The target was a bacterial cytidine deaminase, with the sequence: MKERNRSADSMDDSIVELIRPARRARRNAVTPLTHHAVGAALEDDDGKVWIGCDIESRYPGHGITAERVALYSALASGARSFRRIAVVGTVGDGLPRPCGASLEALIEHAPNLQIILFNPGISEWASYQIRELLPSPDNISI

The starting design was an 88-residue minibinder, with the sequence: NRKAINKAMRKLYKFNKEVLPEAKEVAEATGSLDEFLDLPQQLDIAIDELEEELEEGVTEEEMEEKVEEMKEEIEESSEEFIEEVLSR

Predicted starting complex, target first:
């Protein structure tokens, strides 16, 4: 994936306003194993926002990512159409790219989702269409 | 006012980006990168708490004062990290 990181002071108000609930959700993350706290804010087509944070488990496979918490909360409440998700995390010197499982869950329910990634620890962000983050069998290194 | 708060937050993000690289460089040079990782997380939480305070309806003058106080906290936390690591 090519580097598209931009300085946080270039975020417009619309992006900042979606990142805000993601940052707040991150405060509730339960990450005693890795200390990798991530928050997410998923916006549906009506502009309603659904939040999530990383929740780790000592039992393999029982944890859940911020992105999937937000998605499943929205689905459980009846929301079905989504346009953007903001994902916020401060670990490392890169952007908090969703894992493969989270990308698969998101694309299943939101095939045209815009994904906004923000790392406040380096004050950098980037925006992607979800299909840019998933490999395709027919899209070999093109 | 949401626009004013967003502008204040962007100022803090920019300041954070200007300050933290020095502490990171010291952490790299001294083999302390694992310890450095907590600093941006602690500051992010403090900045987020400030945003909540601003949303409670402060004046523009109060907002400017609180932004300057946060900048001081960012600098002080970075300096304390650097001093801690170099004093070993």
């Amino acid at each position: 994936m090519k580097e598209r990181n931009r300085s946080a002071d270039s975020m417009d108000d619309s992006i900042v306003e979606l990142i805000r609930p993601a940052r707040r959700a991150r405060r509730n993350a339960v990450t005693p194993l890795t200390h990798h706290a991530v928050g997410a804010a998923l916006e549906d087509d009506d502009g309603k926002v659904w939040i999530g944070c990383d929740i780790e488990s000592r039992y393999p496979g029982h944890g859940i990512t911020a992105e999937r918490v937000a998605l499943y909360s929205a689905l459980a409440s009846g929301a079905r159409s989504f346009r953007r998700i903001a994902v916020v995390g401060t670990v490392g010197d890169g952007l908090p790219r969703p894992c493969g499982a989270s990308l698969e869950a998101l694309i299943e329910h939101a095939p045209n989702l815009q994904i906004i990634l923000f790392n406040p620890g380096i004050s950098e962000w980037a925006s992607y269409q979800i299909r840019e983050l998933l490999p395709s069998p027919d899209n070999i290194s093109i | 006012n949401r626009k004013a708060i967003n502008k204040a937050m962007r100022k803090l993000y920019k300041f954070n980006k200007e300050v933290l690289p020095e502490a990171k460089e010291v952490a790299e040079a001294t083999g302390s990168l694992d310890e450095f990782l907590d600093l941006p997380q602690q500051l992010d939480i403090a900045i987020d708490e400030l945003e909540e305070e601003l949303e409670e309806g402060v004046t523009e003058e109060e907002m400017e004062e609180k932004v300057e106080e946060m900048k001081e906290e960012i600098e002080e936390s970075s300096e304390e990290f650097i001093e801690e690591v170099l004093s070993r």

The site combined a helical stretch of the target, running from acidic D9, D13 and E17 to basic R20, R23, R24 and R27, with the strands and loop between F118 and E124. The binder's first helix lay across the acidic residues and set Y13 against target A8, M11, R23 and F118, while its second presented D44, D48, E51, E52 and E55 to the target's arginines. All structures and effects reported here were computed, and none was measured. Each design was made from, and compared with, the best one so far, termed the parent.

Carrying Y13F/E51D, the binder was predicted to attach more firmly. F13 gave up the tyrosine's hydrogen bond to target R23 but kept its packing against A8, M11, R23 and F118, suggesting that the ring mattered more than the hydroxyl. On the second helix, the shorter D51 retained salt bridges to target R20 and R23 and added R24. Either substitution could have been responsible, and both were carried forward.

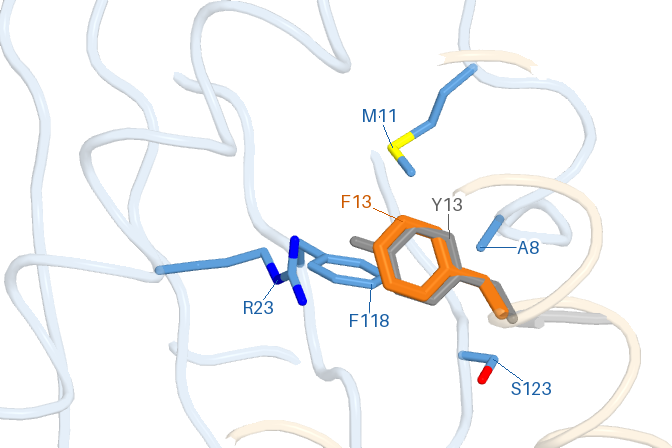
Y13F beside target A8, M11, R23, F118 and S123, with the old side chain in gray, the new one in orange and target residues in blue. Each close-up shows one of several predicted models, with close polar atoms joined by dashes; some don't hold up in repeat predictions, and the text doesn't count them.

Against this target, F13G/I45Y/E52W was computed to be strongly unfavorable. The binder could no longer be placed with confidence. Glycine removed the ring at position 13, tryptophan removed a salt bridge to target R27, and tyrosine added bulk where I45 had only grazed that arginine.

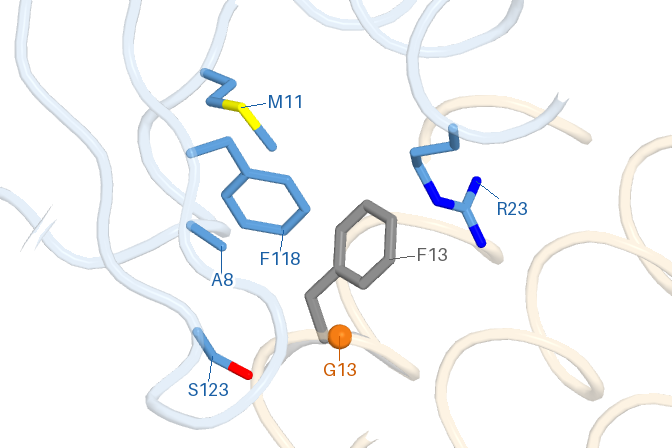
F13G laid onto the parent's pose, with target A8, M11, R23, F118 and S123.

With F13Y/P21G/D51E included, the binder was expected to fall far short of the parent. The pose changed, taking Y13 to target T90, P120 and G121 and leaving E51 paired with R23 alone. Since two substitutions merely restored starting residues, the shift pointed to P21G. Position 21 made no lasting target contact, so glycine may have acted by changing the first helix's shape or flexibility.

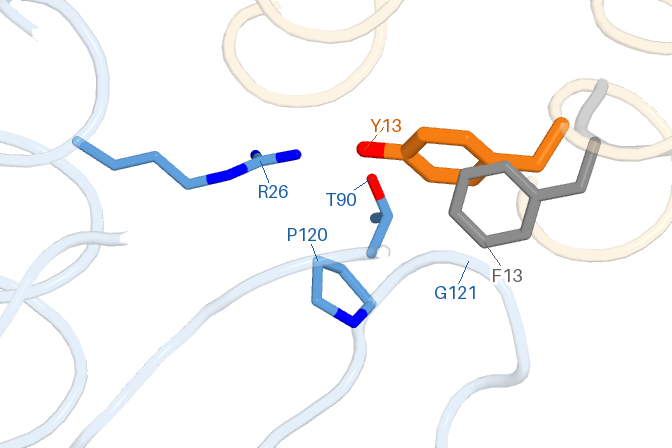
F13Y with target R26, T90, P120 and G121, the parent laid onto the new pose.

The reading on P40Q/Q41K was a probable loss in predicted affinity. On the second helix, Q40 added a hydrogen bond to the backbone of target G121, but K41 lost the glutamine's bond to the backbone of target H35. The first helix also adjusted, with binder N6 losing its hydrogen bond to target E17 and binder R10 its bond to the M11 backbone.

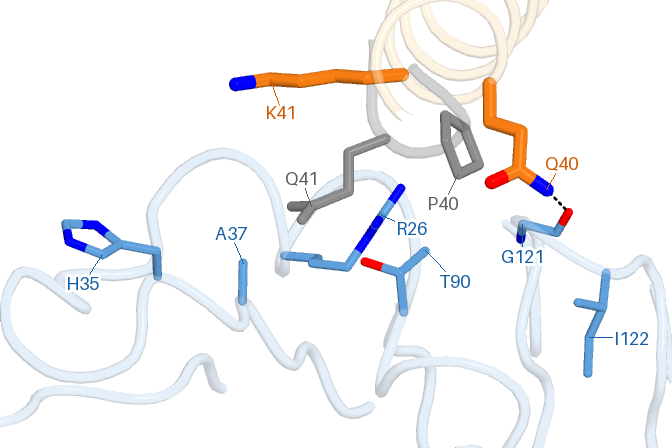
P40Q/Q41K near target R26, H35, T90 and G121.

Bearing N6F/R10H, the binder was predicted to hold far less firmly. In the parent, N6 had hydrogen-bonded to target E17 and R20, and R10 had formed a salt bridge with target D13. Phenylalanine and a mostly neutral histidine were probably poor partners for this charged surface. In a different pose, F6 lay against target A8 and M11, and H10 against I122 and S123.

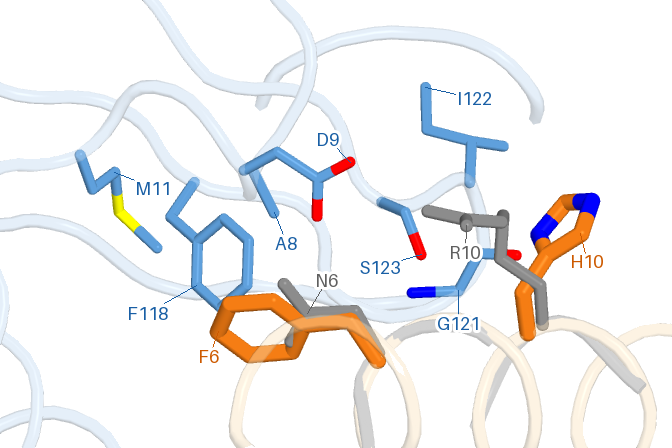
N6F/R10H with target A8, M11, I122 and S123, the parent laid onto the new pose.

For R10N/F13D/K17S, the computed effect was highly unfavorable. The first helix lost its salt bridges from position 10 to target D13 and from position 17 to target E124. The new aspartate at binder position 13 paired with target R23, but this seemed a poor exchange for the ring's packing against A8, M11 and F118.

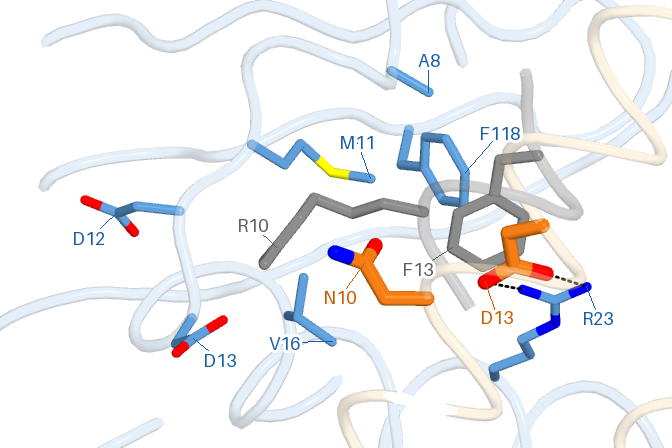
R10N/F13D among target A8, M11, D13, V16, R23 and F118.

When N16H/K17H was included, the binder was expected to underperform the parent by a wide margin. H16 gained a hydrogen bond to target S123, while H17 lay against S7, S123 and E124 without the lysine's salt bridge to E124. Binder F13 lost contact with target A8, and binder R10 with D9. These changes did not readily explain so large a loss.

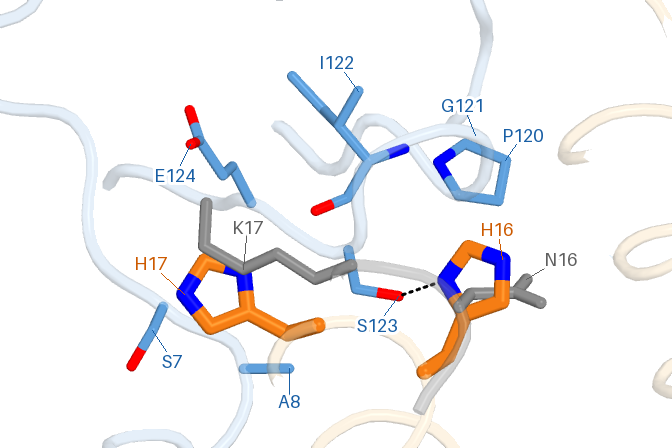
N16H/K17H beside target S7, S123 and E124.

For L20I/E52D/E55D, the prediction was a likely drop in affinity. Binder position 20 remained at the fringe of target G121, and both shortened acids kept their salt bridges, D52 to target R27 and D55 to R20 and R24. However, binder D48 lost its bridge to R24 and binder D51 its bridge to R23, suggesting that the acids worked as a network sensitive to side-chain length.

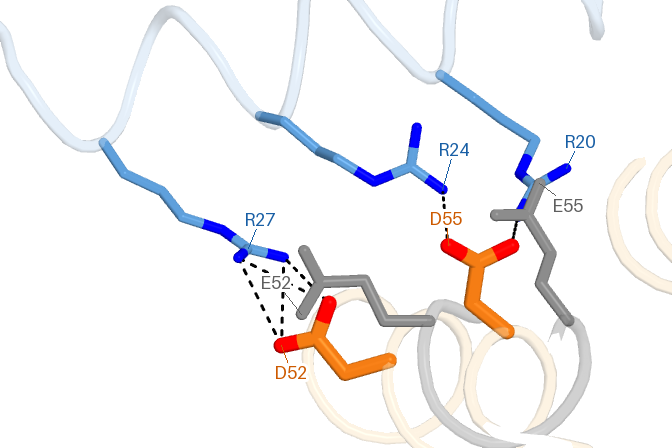
E52D/E55D facing target R20, R24 and R27.

Carrying F13L/P40Q/D51S, the binder was modelled as attaching much more weakly. L13 lay against target G121, away from the patch the ring had filled, and Q40 found no consistent partner. S51 offered one hydrogen bond to target R23 in place of bridges to three arginines. Both helices had thus lost a likely anchor.

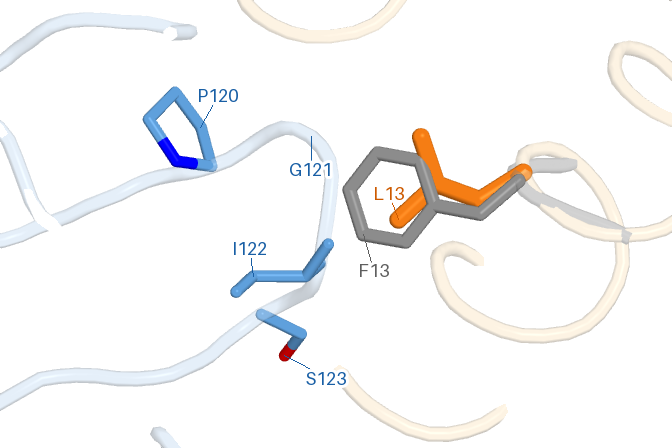
F13L with target P120, G121, I122 and S123, the parent laid onto the new pose.

The combination F13L/Q41A/D44E was likewise computed to be very unfavorable. No reliable binding arrangement emerged. Alanine could not make the side-chain bond from Q41 to target H35, and glutamate lengthened an acid already paired with target R23 and R26. The recurrence of F13L hinted that leucine could not replace a flat ring, although it was never tested alone.

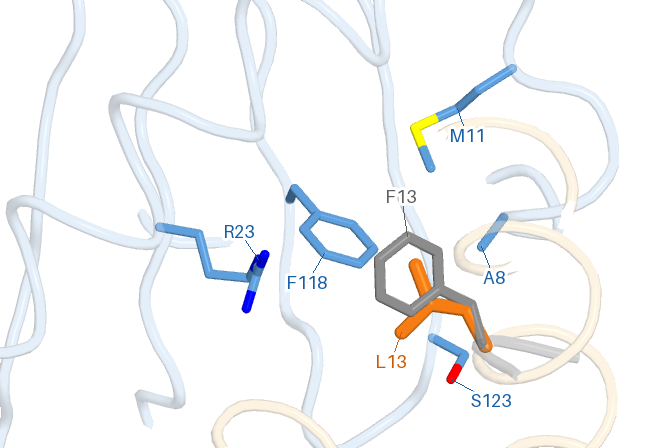
F13L with target A8, M11, R23, F118 and S123.

With R10G/K24L/E55D present, the binder was expected to trail the parent badly. Its position on the target was uncertain. Glycine and leucine removed the charges that had paired with target D13 and D93, respectively, and E55D shortened a partner of target R20 and R24. Glycine may also have loosened the first helix.

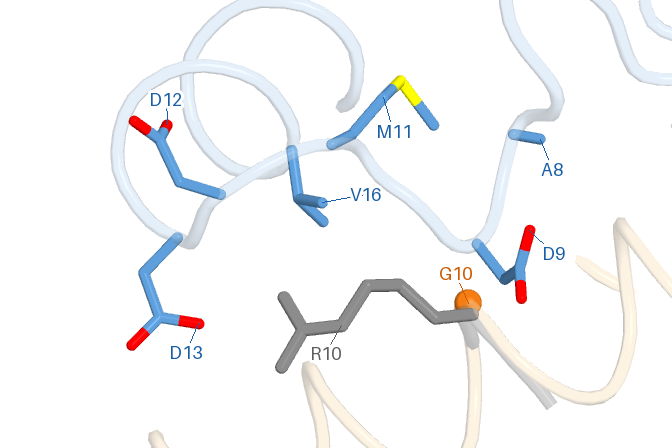
R10G laid onto the parent's pose, with target D9, M11, D13 and V16.

The reading on N6L/I47V was a probable large loss in predicted affinity. Again, no pose could be trusted. Binder I47 had scarcely reached target R23, making N6L the likelier cause, since leucine is similar in size to asparagine but cannot hydrogen-bond to target E17 or R20. An effect of valine on the binder's own packing remained possible.

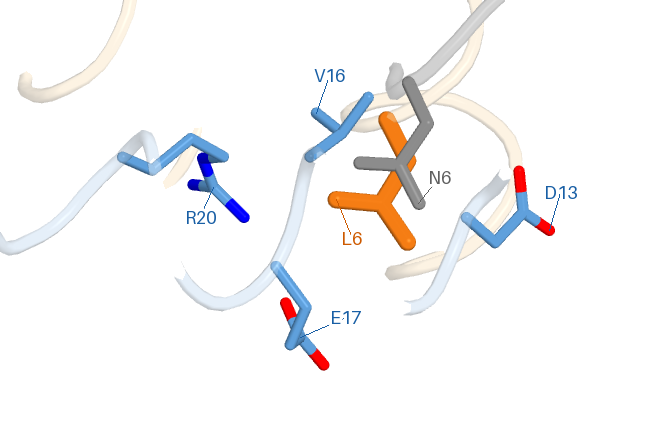
N6L beside target D13, V16, E17 and R20.

Bearing Q41K/D44S/E52D, the binder was predicted to hold the target more firmly. K41 kept the hydrogen bond to the backbone of target H35, S44 replaced salt bridges to target R23 and R26 with a hydrogen bond to R26, and D52 bridged both R24 and R27. Binder D48 and D51 also lost bridges, so the contacts did not clearly explain the gain, though fewer closely spaced acids may have helped. This design became the parent.

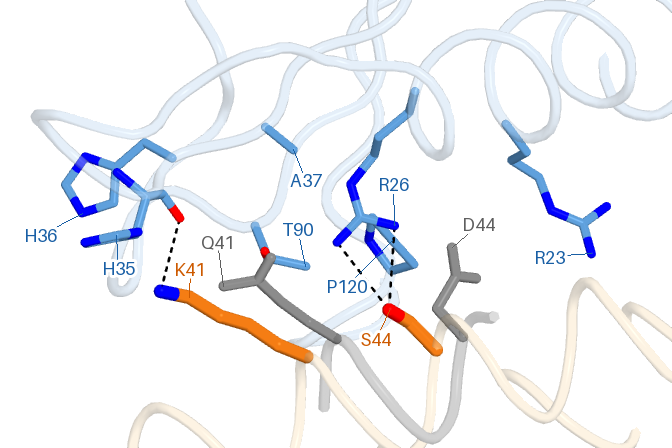
Q41K/D44S near target R23, R26, H35 and P120.

On this parent, N16H/K17H/P40Q was computed to be favorable. H16 packed along target G121 to S123, hydrogen-bonding to the G121 backbone and to S123, where asparagine had hardly made contact. H17 exchanged the salt bridge to target E124 for packing and a bond to the I122 backbone, and Q40 reached target V91. The same histidines had accompanied a large loss earlier, so their fit apparently depended on Q40, the revised second helix, or both. All three substitutions were retained.

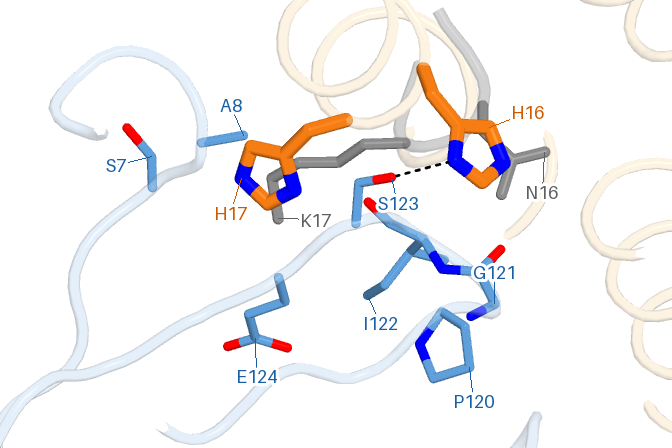
N16H/K17H along target A8, G121, I122, S123 and E124.

As long as H16N/H17R/K41D was included, the binder was expected to bind far more weakly than the parent. N16 kept only the bond to the target G121 backbone, and R17 regained a salt bridge to E124 but lost the bond to I122. D41 left target V91 for R26 and T90. The new salt bridges apparently did not compensate for the looser fit along the loops.

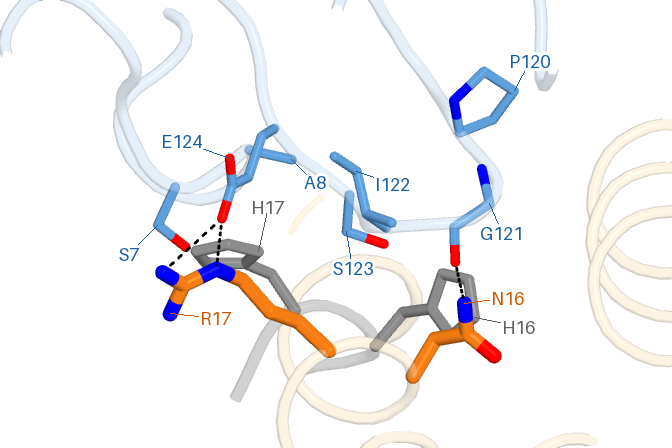
H16N/H17R beside target S7, G121, I122, S123 and E124.

For K7A/L20Y/S44D, the prediction was a probable decline in affinity. Binder position 7 stayed marginal to target D13, and Y20 packed against target I122 as leucine had. D44 recovered its bridges to target R23 and R26, but binder L37 and K41 lost contact with V91, and F13 with R23. Restoring the acid may have cost packing, although its effect was not isolated.

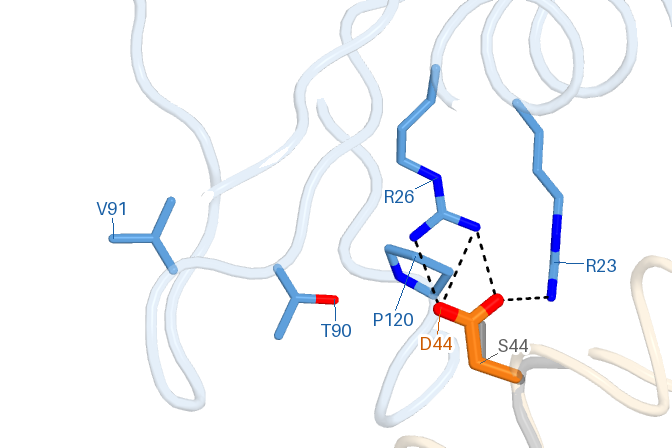
S44D near target R23, R26, V91 and P120.

Carrying L37V/Q40F, the binder was predicted to attach far less firmly. The shorter V37 no longer reached target V91, and F40 left V91 and only brushed G121. Binder K41 also lost V91, and H16 its bond to the G121 backbone. This end of the interface seemed to depend on reach and fit more than on hydrophobic bulk.

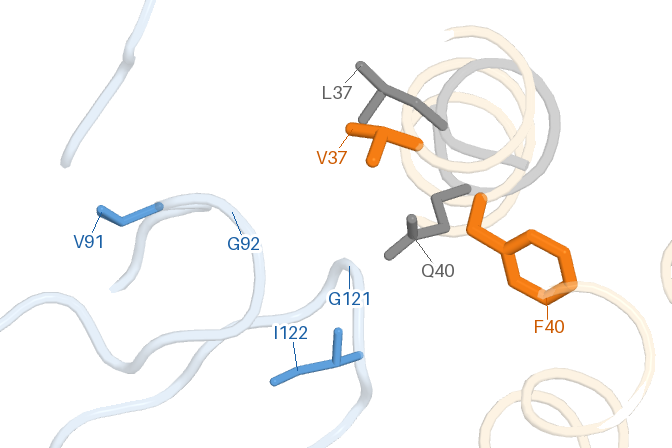
L37V/Q40F near target V91, G92, G121 and I122.

The computed effect of R10W/D52N was markedly unfavorable. The binder had no dependable placement. Each helix had lost a charge, the arginine that paired with target D13 and the aspartate that bridged target R24 and R27, and the two losses could not be separated.

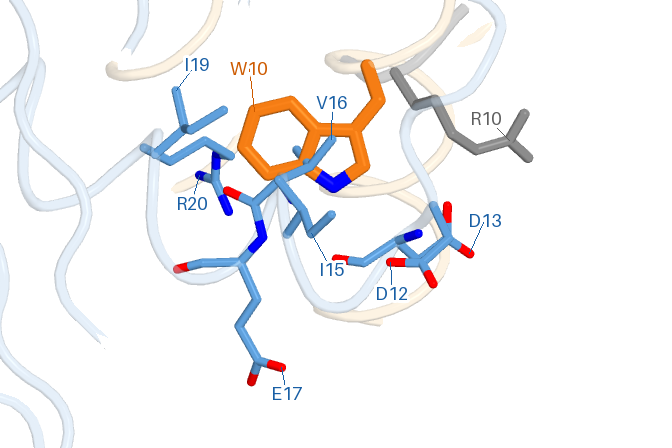
R10W laid onto the parent's pose, with target D12, D13, V16 and E17.

With R10K/E73K included, the binder was expected to track the parent closely. K10 preserved the salt bridge to target D13 and the packing against D12 and V16, and also touched M11. Position 73, on the third helix, had no persistent target contact as either residue. A long cationic side chain thus appeared sufficient at position 10, and the parent was kept.

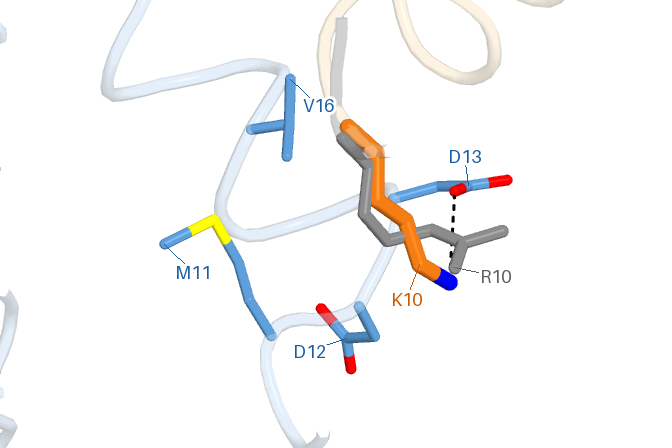
R10K beside target M11, D12, D13 and V16.

The best design overall carried Y13F/N16H/K17H/P40Q/Q41K/D44S/E51D/E52D, had a confidently modelled interface, and was predicted to bind far better than the starting design. Its sequence was: NRKAINKAMRKLFKFHHEVLPEAKEVAEATGSLDEFLDLQKQLSIAIDELDDELEEGVTEEEMEEKVEEMKEEIEESSEEFIEEVLSR

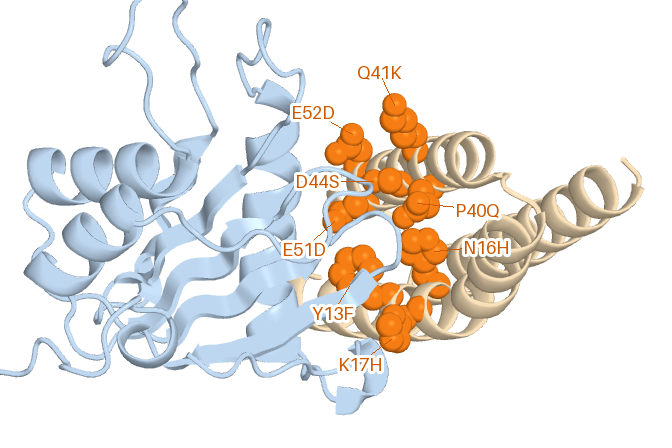
The final complex, with the target in pale blue, the binder in pale orange and side chains differing from the start as orange spheres.

Taken together, and allowing that substitutions were always tested in groups, the predictions favored a first helix with a small polar residue at position 6 near target E17 and R20, arginine or lysine at 10 against target D13, and phenylalanine at 13 against target V16, R23 and F118. On the second helix, they favored acids at 48, 51, 52 and 55 facing target R20, R23, R24 and R27, with aspartate at 51 and 52, but serine at 44. Histidines at binder positions 16 and 17 suited target G121 to E124 when accompanied by that revised helix, whose L37, Q40 and K41 packed against target V91.

The predictions argued against hydrophobic residues at binder position 6, loss of the charge at 10, 51 or 52, loss of the ring at 13, glycine at 21, and the pairing of valine at 37 with phenylalanine at 40. Added salt bridges were no guarantee of higher predicted affinity. The favored binder matched the charges along the target's helix while keeping close packing around F118 and the V91 and G121 loops.